Biochemist: Which surface does this nanobody cover? Its target is a nucleotidyl transferase AbiEii/AbiGii toxin family protein from Xanthomonadaceae.

Target: MFSRPHHQRIETLLQGLDASFLADCGCYFAGGTAIALQLGEFRRSDDIDFVCASVEGYRRLREAVFAKGFEALAKRALPLLRPIRADQYGVRCVLGDAQAPVKFEIVREARIALTPGKERIGGVLLLSREDLFAEKLLANTDRGLDRSTLHRDLIDLLVMQMHWGPIPDAAWRKAREAYGESVDKALGQVSELLRQPARLRECLEAMDCDAGTRAALEAQLLGSH

Starting nanobody: QWQLVESGGGLVQAGGSLRLSCTASGFSFLFSTMGWYRQTAGNEREWVAAIASNGRTEYADSVKGRFTISRDNAKNTVYLQMNSLKPEDTAVYYCAAGSGSDLSDASDYDYWGQGTPVTVSS

Predicted starting complex, target first:
């Protein structure tokens, strides 16, 4: 059981999804929320994100959504604030209620090959740890410099290393095959921004990062070993 | 691009100490493994020590107990503290950076410094 109220709401929504259908389509729970929930809820995360690994699985997903709307993805009725929409790149809606909306997205991942993990949250299958690293490397390259992200992709990568060890060789290879040297450039550029103590503090406060993780991040970014 | 600049080399008597520094101007320092290699004339580069992005260290048997590798992420700098120096430690010392998981495999290092000479006299 998760301790943060919004993470409890996310778990309840996940339990209402058709986990078998999602897995059969090659859709795996990923992104910042999948990471935060596995790493002791070190920060607040508000969205549900899946990645779809399969061309054929994504076609099935789109056809089902076209025919039945969100009911195609659910094993029971869930609160739906905005209707589900699908295009060639993804499926998007908003779940929950007006006071606690949860953005929901399934993205067709065409840049890298993906594998499922072994574990589940709320009954849905997680993306593999290796590919969670790869996805965060790509995300930091795409958007890490955008101040509105709070640089959370880089922060997540650092916390993932604290818990799971260095970024795996395969994650580096996948990300660099997709984006080349831009992966390394973006990591360096975002790191420079977060080595400013006031900026780091602002970002960690805004994402409601826990005290222990904040101290560890400050030591790693601003201290020495 | 990556730039690695070593400093701290010089002449020292056997039994003495030196501290080498290597400053990186690369974008991925926080996520990089940093290593030290050394080379004597006519020989291949020899791995000395490495420190992973998470702080894990490894050492060649010939230096274990005498050398200490460390990193300061705020300064993009890796250090090699060399104690109890021997004439056999005389070499040009190179800083290297990479992302591979094999800390001792030179092919896992993508970037190399120009080297700093160390001479240990008897």
């Amino acid at each position: 059981m998760f301790s943060r109220p919004h993470h409890q709401r996310i778990e309840t929504l996940l339990q209402g999804l058709d986990a078998s259908f999602l897995a059969d389509c090659g859709c795996y729970f990923a992104g910042g929320t999948a990471i935060a929930l596995q790493l002791g809820e070190f920060r607040r995360s508000d969205d549900i994100d899946f990645v779809c690994a399969s061309v054929e699985g994504y076609r099935r997903l789109r056809e089902a959504v076209f025919a039945k709307g969100f009911e195609a993805l659910a094993k029971r009725a869930l609160p739906l604030l905005r209707p589900i929409r699908a295009d060639q790149y993804g499926v998007r809606c908003v779940l929950g209620d007006a006071q606690a909306p949860v953005k929901f997205e399934i993205v067709r991942e065409a840049r890298i090959a993906l594998t499922p993990g072994k574990e589940r949250i709320g009954g849905v299958l997680l993306l593999s740890r290796e590919d969670l690293f790869a996805e965060k490397l790509l995300a930091n390259t795409d958007r890490g410099l955008d101040r509105s992200t709070l640089h959370r992709d880089l922060i997540d990568l650092l916390v993932m290393q604290m818990h799971w060890g260095p970024i795996p060789d395969a994650a580096w290879r996948k990300a660099r095959e997709a984006y080349g040297e831009s992966v390394d450039k973006a990591l360096g550029q975002v790191s420079e921004l977060l080595r400013q103590p006031a900026r780091l503090r602002e970002c960690l406060e805004a994402m409601d990062c826990d005290a222990g993780t904040r101290a560890a991040l400050e030591a790693q970014l601003l201290g020495s070993h | 691009q990556w730039q690695l600049v070593e400093s701290g080399g010089g002449l020292v008597q056997a039994g003495g100490s030196l501290r080498l520094s290597c400053t990186a101007s690369g974008f991925s320092f926080l996520f990089s493994t940093m290593g030290w290699y050394r080379q004597t004339a006519g020989n291949e580069r020899e791995w000395v020590a490495a420190i992973a992005s998470n702080g894990r260290t490894e050492y060649a048997d010939s230096v274990k107990g005498r050398f200490t590798i460390s990193r300061d992420n705020a300064k993009n700098t890796v250090y090699l503290q060399m104690n109890s120096l021997k004439p056999e430690d005389t070499a040009v010392y190179y800083c290297a950076a990479g992302s591979g998981s094999d800390l001792s495999d030179a092919s896992d290092y993508d970037y190399w410094g120009q080297g700093t000479p160390v001479t240990v006299s008897s």

Structural biologist: It covers a mostly helical patch, where hydrophobic target residues such as Leu158 and Trp172 lie among polar ones. The structures and outcomes here are a model's predictions, plausible estimates rather than measurements. Numbering is sequential along each chain, not an antibody scheme.

Biochemist: Call the best binder so far the reference. What does F27Y+F31M+S53T do to it?

Structural biologist: In CDR1, Phe27 touches target Lys185 and Gly188, while Phe31 fills a pocket of target Leu154, Leu157, Leu158, Gln161, Ile167, Trp172 and Leu187. CDR2's Ser53 hydrogen-bonds to that Gln161. The calculation strongly disfavors this step. No reliable pose emerges, perhaps because the pocket loses its ring.

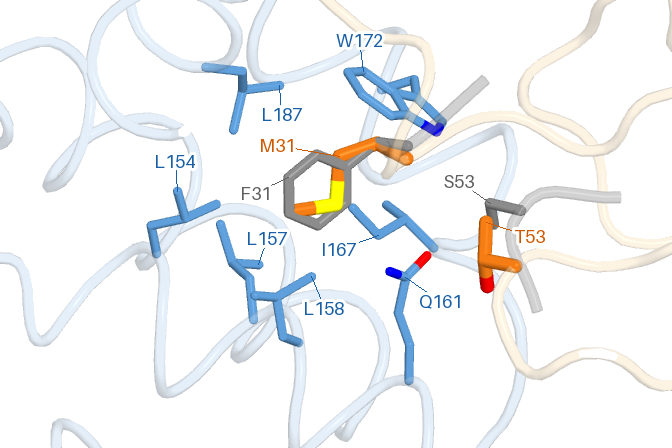
F31M+S53T, with old side chains gray, new ones orange, and target residues including Gln161 and Trp172 blue. The close-ups each come from a single predicted structure, whose polar contacts are dashed; the text follows the consensus of the predictions, so the two can differ.

Biochemist: And S28Y+L30Q+G100D?

Structural biologist: CDR1's Ser28 rests on target Leu187. Binder Leu30 grazes target Gln161 and Leu221, among others, and CDR3's Gly100 grazes target Asp169. This is heavily disfavored. The placement becomes uncertain, though the new aspartate might repel Asp169.

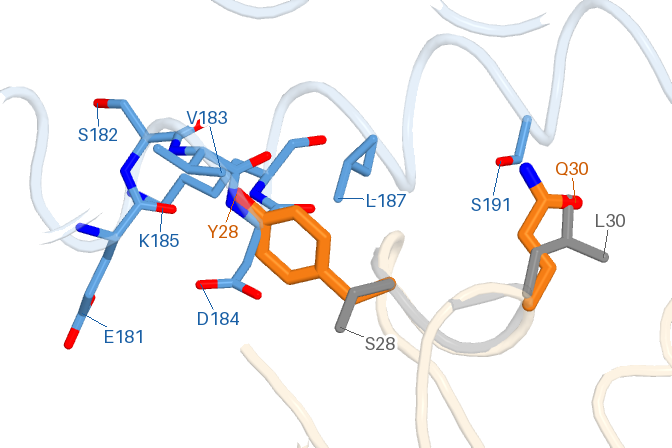
S28Y+L30Q overlaid on the reference pose, near target Asp184 and Leu187.

Biochemist: What about R56V+S99T+D110T?

Structural biologist: CDR3's Ser99 touches target Trp172 and hydrogen-bonds to Arg176; Arg56 in CDR2 and Asp110 in CDR3 make no lasting contact. The calculation favors this step, making it the reference. Thr99 keeps the same partners and the others stay free, so the contacts don't explain the gain.

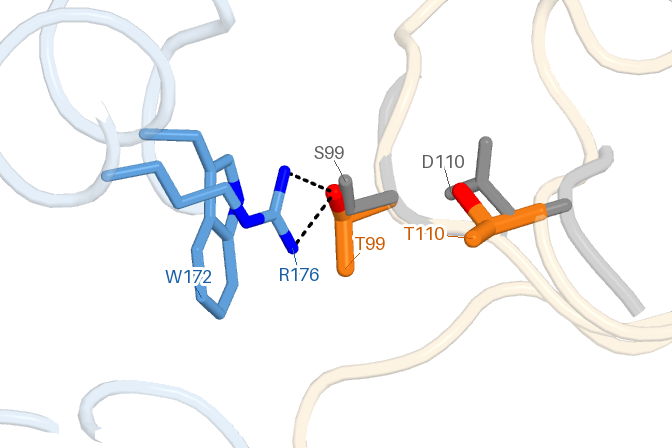
S99T+D110T with target Trp172 and Arg176.

Biochemist: How does S28I+S101T+D102R fare?

Structural biologist: Binder Ser28 lies against target Leu187. In CDR3, Ser101 hydrogen-bonds to target Asp169, and Asp102 has no regular partner. Strongly favored, this becomes the reference. Ile28 now also reaches target Asp184, Thr101 adds packing against Asp169, and Arg102 stays free. Binder Leu30 and Ala74 gain backbone hydrogen bonds to target Gln161 and Arg195, respectively. The branched side chains may seat the loops better, though no mutation is isolated.

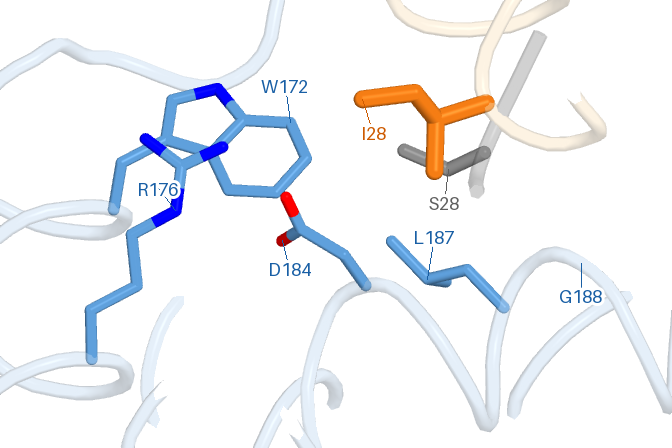
S28I beside target Asp184 and Leu187.

Biochemist: What comes of F27Y+F31Y?

Structural biologist: Binder Phe27 lies on target Gly188, and Phe31 occupies the pocket. The pair is disfavored by the calculation. Tyr27 loses its contact; Tyr31 hydrogen-bonds to target Ser191 but leaves Leu154, Leu157 and Gln161. Its hydroxyl probably suits the leucine lining poorly.

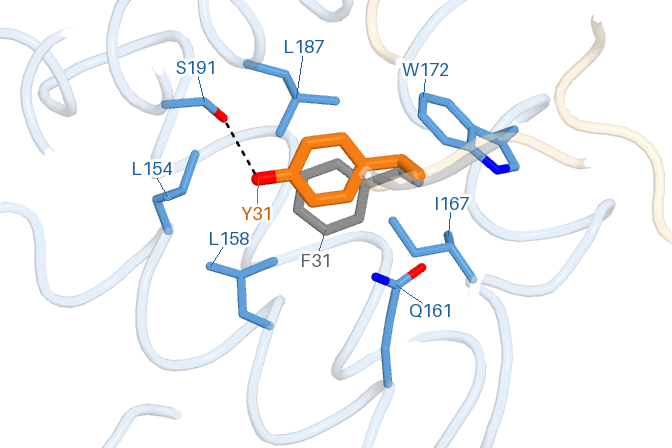
F31Y among target Leu158, Trp172 and Ser191.

Biochemist: And I28S+L30I+T99R?

Structural biologist: Binder Ile28 touches target Asp184 and Leu187, Leu30 meets target Leu158 and Gln161, and Thr99 meets target Trp172 and Arg176. The calculation disfavors this by a wide margin. Ser28 hydrogen-bonds to Asp184 and Arg99 forms a salt bridge with it, but bonds to Gln161 and Arg176 disappear. The new polar contacts apparently cannot compensate.

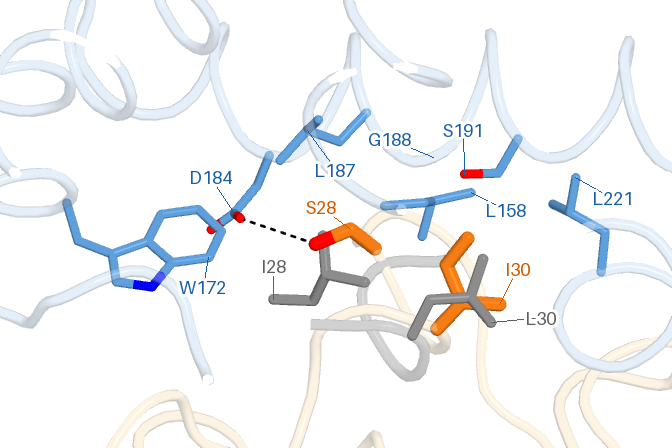
I28S+L30I with target Leu158, Asp184 and Leu221.

Biochemist: What about F27K+S53Q+N54F?

Structural biologist: Binder Phe27, Ser53 and Asn54 contact target Gly188, Gln161 and Pro166, respectively. The step is strongly disfavored. Lys27 only brushes Gly188, Gln53 keeps the hydrogen bond, and Phe54 lies against target Gln161 and Met162. Binder Leu30 and Ala74 each lose a backbone bond, suggesting that a bulkier CDR2 may unsettle the fit.

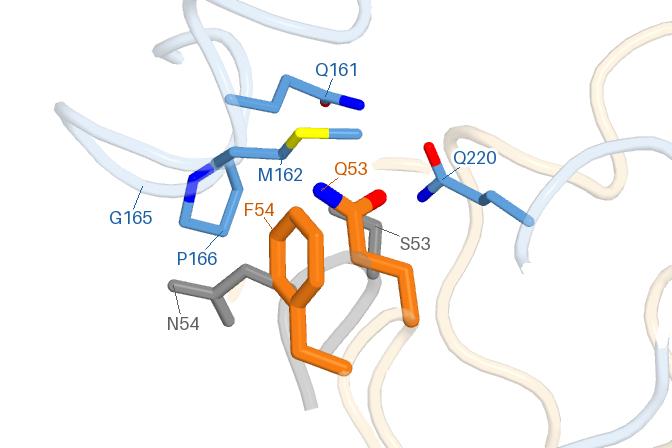
S53Q+N54F near target Gln161, Met162 and Pro166.

Biochemist: How about I28F+F31V+T101Y?

Structural biologist: Binder Ile28 covers target Asp184 and Leu187, Phe31 fills the pocket, and Thr101 bonds to target Asp169. The calculation sharply disfavors it. Phe28 loses Leu187, Val31 reaches only target Ile167 and Trp172, and Tyr101 gives up the hydrogen bonds. Valine is probably too short for the pocket.

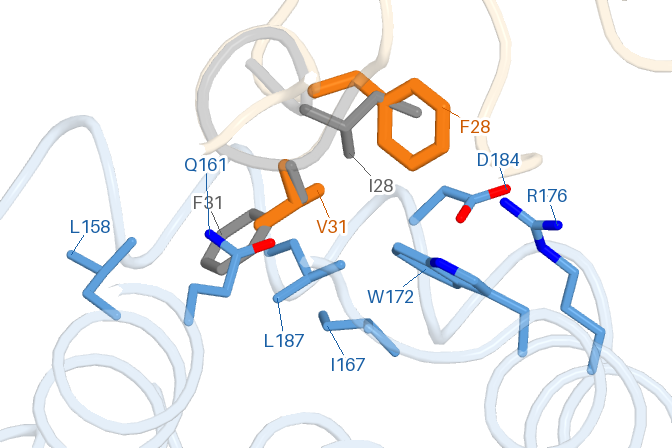
I28F+F31V with target Ile167, Trp172 and Asp184.

Biochemist: And F27T+F31I?

Structural biologist: These replace the rings on target Gly188 and in the pocket. The result is heavily disfavored, with no dependable pose. Small branched side chains presumably cannot reproduce flat aromatic surfaces.

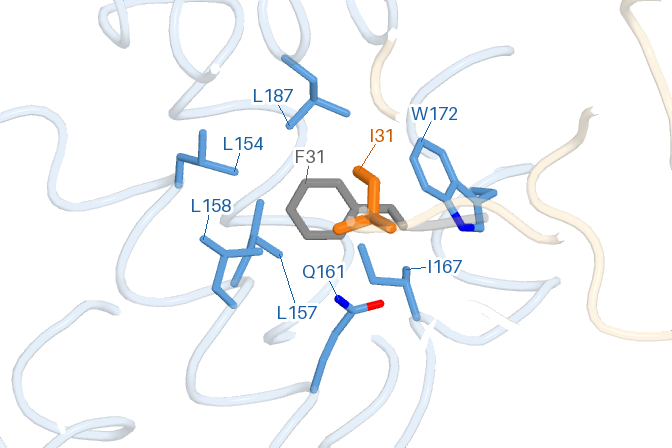
F31I among target Leu154, Leu158 and Trp172.

Biochemist: What does F27S+F31M+N54M do?

Structural biologist: It changes the same rings, plus the CDR2 contact with target Pro166. The calculation strongly disfavors it and cannot place the binder reliably. Flexible methionine may fill the pocket less well.

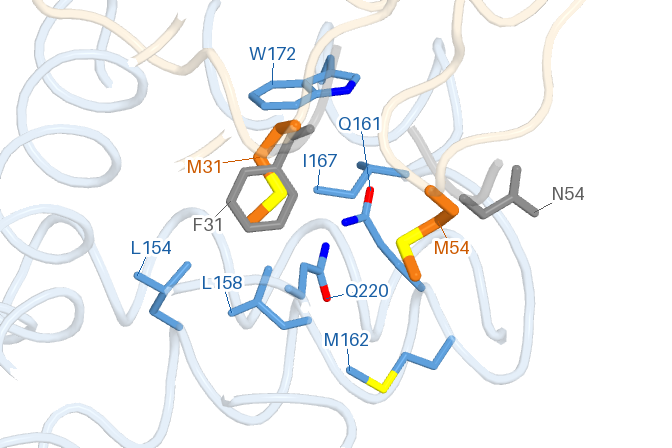
F31M+N54M with target Gln161, Met162 and Trp172.

Biochemist: And L30G+F31L?

Structural biologist: Binder Leu30 leans on target Leu158 and bonds to Gln161, beside the pocket-bound Phe31. This too is greatly disfavored. The pose is unresolved; glycine may cost packing and loosen CDR1.

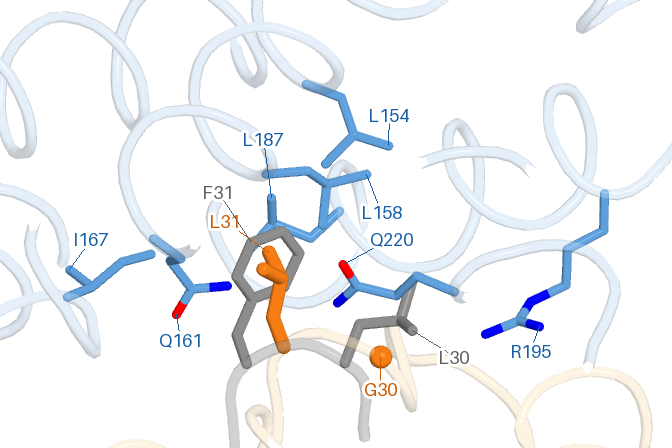
L30G+F31L near target Leu158 and Gln161.

Biochemist: What about F27E+L30V+F31E?

Structural biologist: The old residues meet target Gly188, Leu158 and the wider pocket. The calculation heavily disfavors the set and finds no trustworthy arrangement. Burying a carboxylate among leucines is likely costly.

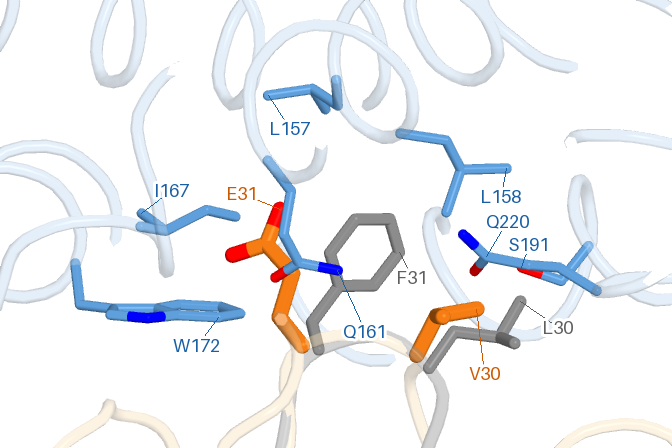
L30V+F31E overlaid on the reference pose, with target Leu157, Leu158 and Trp172.

Biochemist: How does T33N+D108S fare?

Structural biologist: CDR1's Thr33 has no consistent partner, and CDR3's Asp108 sits near target Asp169. This step is favored by the calculation and becomes the reference. Asn33 just skims target Pro166, and Ser108 makes no lasting contact. Relief of repulsion between the aspartates is plausible, although either mutation could contribute.

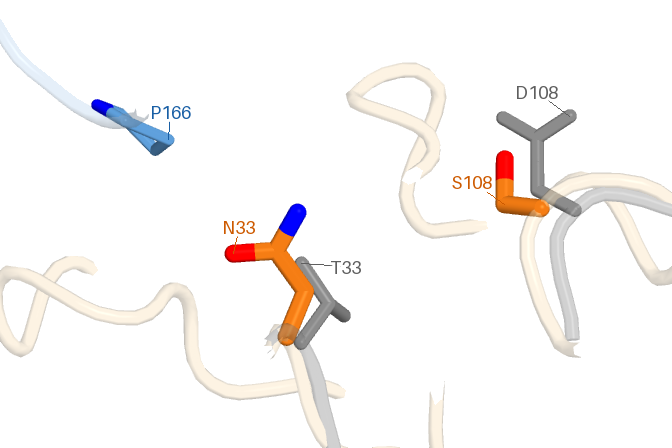
T33N+D108S with target Pro166.

Biochemist: And F27M+I28F+F31L?

Structural biologist: Binder Phe27 has packing and a backbone bond with target Gly188, Ile28 touches target Asp184 and Leu187, and Phe31 holds the pocket. The calculation disfavors this. Phe28 adds target Trp172, but Met27 disengages and Leu31 misses target Leu154 and Leu157. Leucine seems to lack the ring's reach.

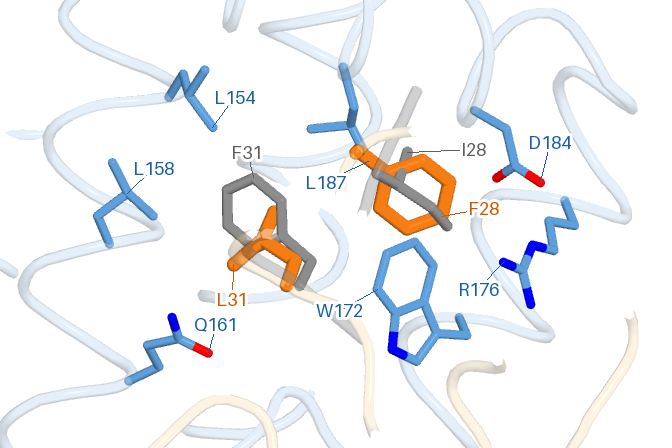
I28F+F31L with target Leu154, Trp172 and Asp184.

Biochemist: What comes of F31I+N33S+S53Y?

Structural biologist: Besides the pocket ring, these replace binder Asn33 near target Pro166 and Ser53, bonded to target Gln161. The combination is strongly disfavored. The binder shifts: Ile31 retains only target Gln161 and Trp172, Ser33 is free, and Tyr53 engages Gln161 and Pro166. CDR1 loses backbone bonds, possibly because an underfilled pocket anchors it poorly.

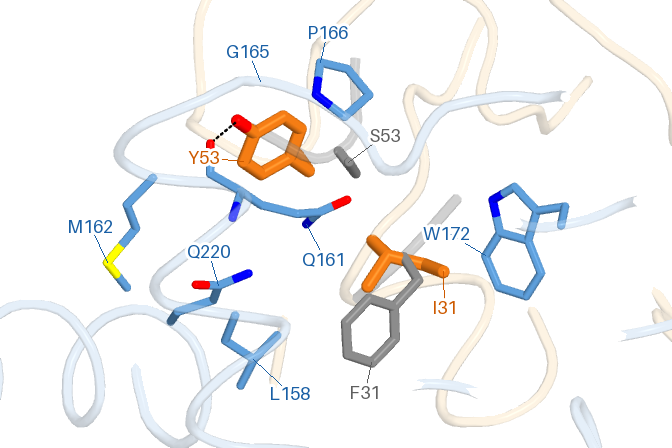
F31I+S53Y near target Gln161, Pro166 and Trp172.

Biochemist: How about F27H+F31Y+N33F?

Structural biologist: The outgoing residues sit on target Gly188, in the pocket and beside target Pro166. The calculation sharply disfavors the step. His27 makes only glancing contacts and Phe33 no steady ones. Tyr31 again bonds to target Ser191 and misses Leu154, Leu157 and Leu158, suggesting that the hydroxyl redirects the ring.

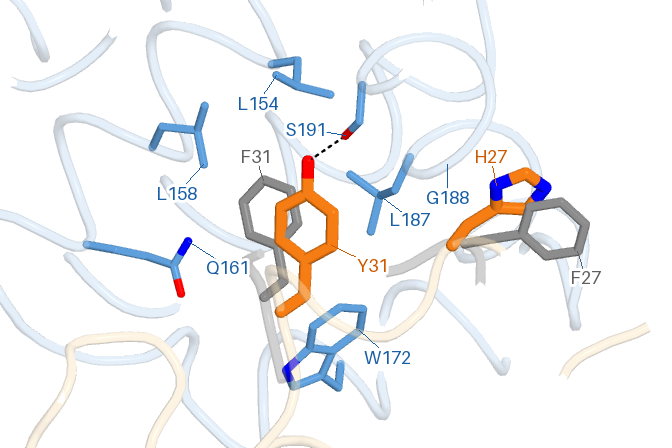
F27H+F31Y with target Trp172, Gly188 and Ser191.

Biochemist: And L30P+F31Y+S53G?

Structural biologist: Binder Leu30 and Ser53 both hydrogen-bond to target Gln161, part of the pocket around Phe31. This is heavily disfavored, leaving no credible pose. Proline may distort CDR1, while glycine removes serine's hydroxyl.

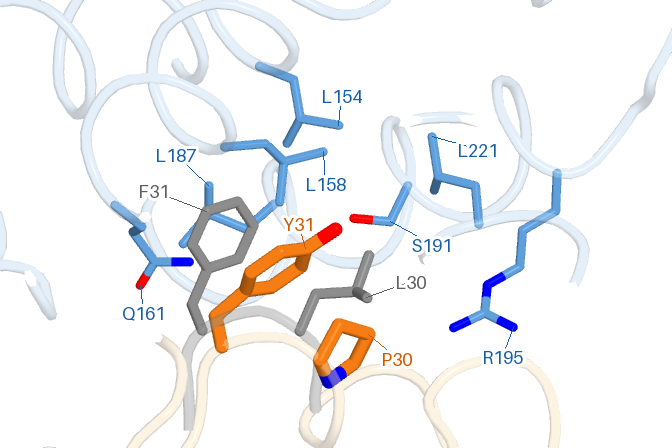
L30P+F31Y overlaid on the reference pose, near target Leu158, Gln161 and Ser191.

Biochemist: Which design comes out best?

Structural biologist: The one carrying R56V+S99T+D110T, S28I+S101T+D102R and T33N+D108S. The calculation strongly favors it over the start and predicts its interface confidently.

Its sequence: QWQLVESGGGLVQAGGSLRLSCTASGFIFLFSNMGWYRQTAGNEREWVAAIASNGVTEYADSVKGRFTISRDNAKNTVYLQMNSLKPEDTAVYYCAAGTGTRLSDASSYTYWGQGTPVTVSS

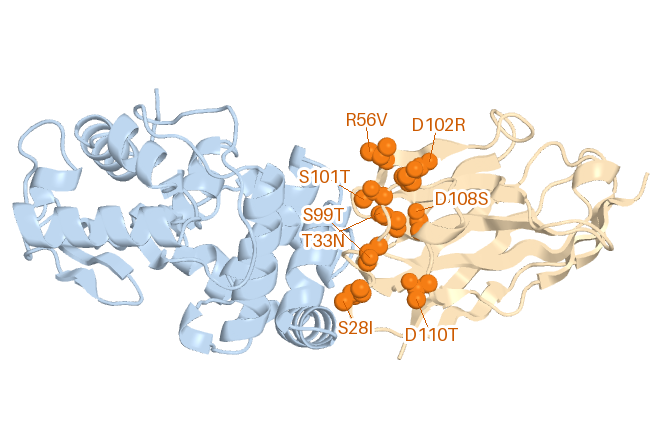
The final complex, with the target pale blue, the binder pale orange, and side chains that differ from the start as orange spheres.

Biochemist: So what does this target want from a binder?

Structural biologist: The predictions favor a hydrophobic CDR1: Phe31 in the pocket, Phe27 on target Gly188, Ile28 on target Leu187 and Leu30 on target Leu158. Around it they favor compact polar residues, with binder Ser53, Asn54, Thr99 and Thr101 meeting target Gln161, Pro166, Arg176 and Asp169, respectively. Framework Asn73, Ala74 and Asn76 hydrogen-bond to target Arg195, though alternatives there are untested.

They disfavor replacing either phenylalanine, even with tyrosine, enlarging binder positions 53 and 54, and possibly placing negative charge near target Asp169. Because the mutations come in groups, each single-position preference remains an inference.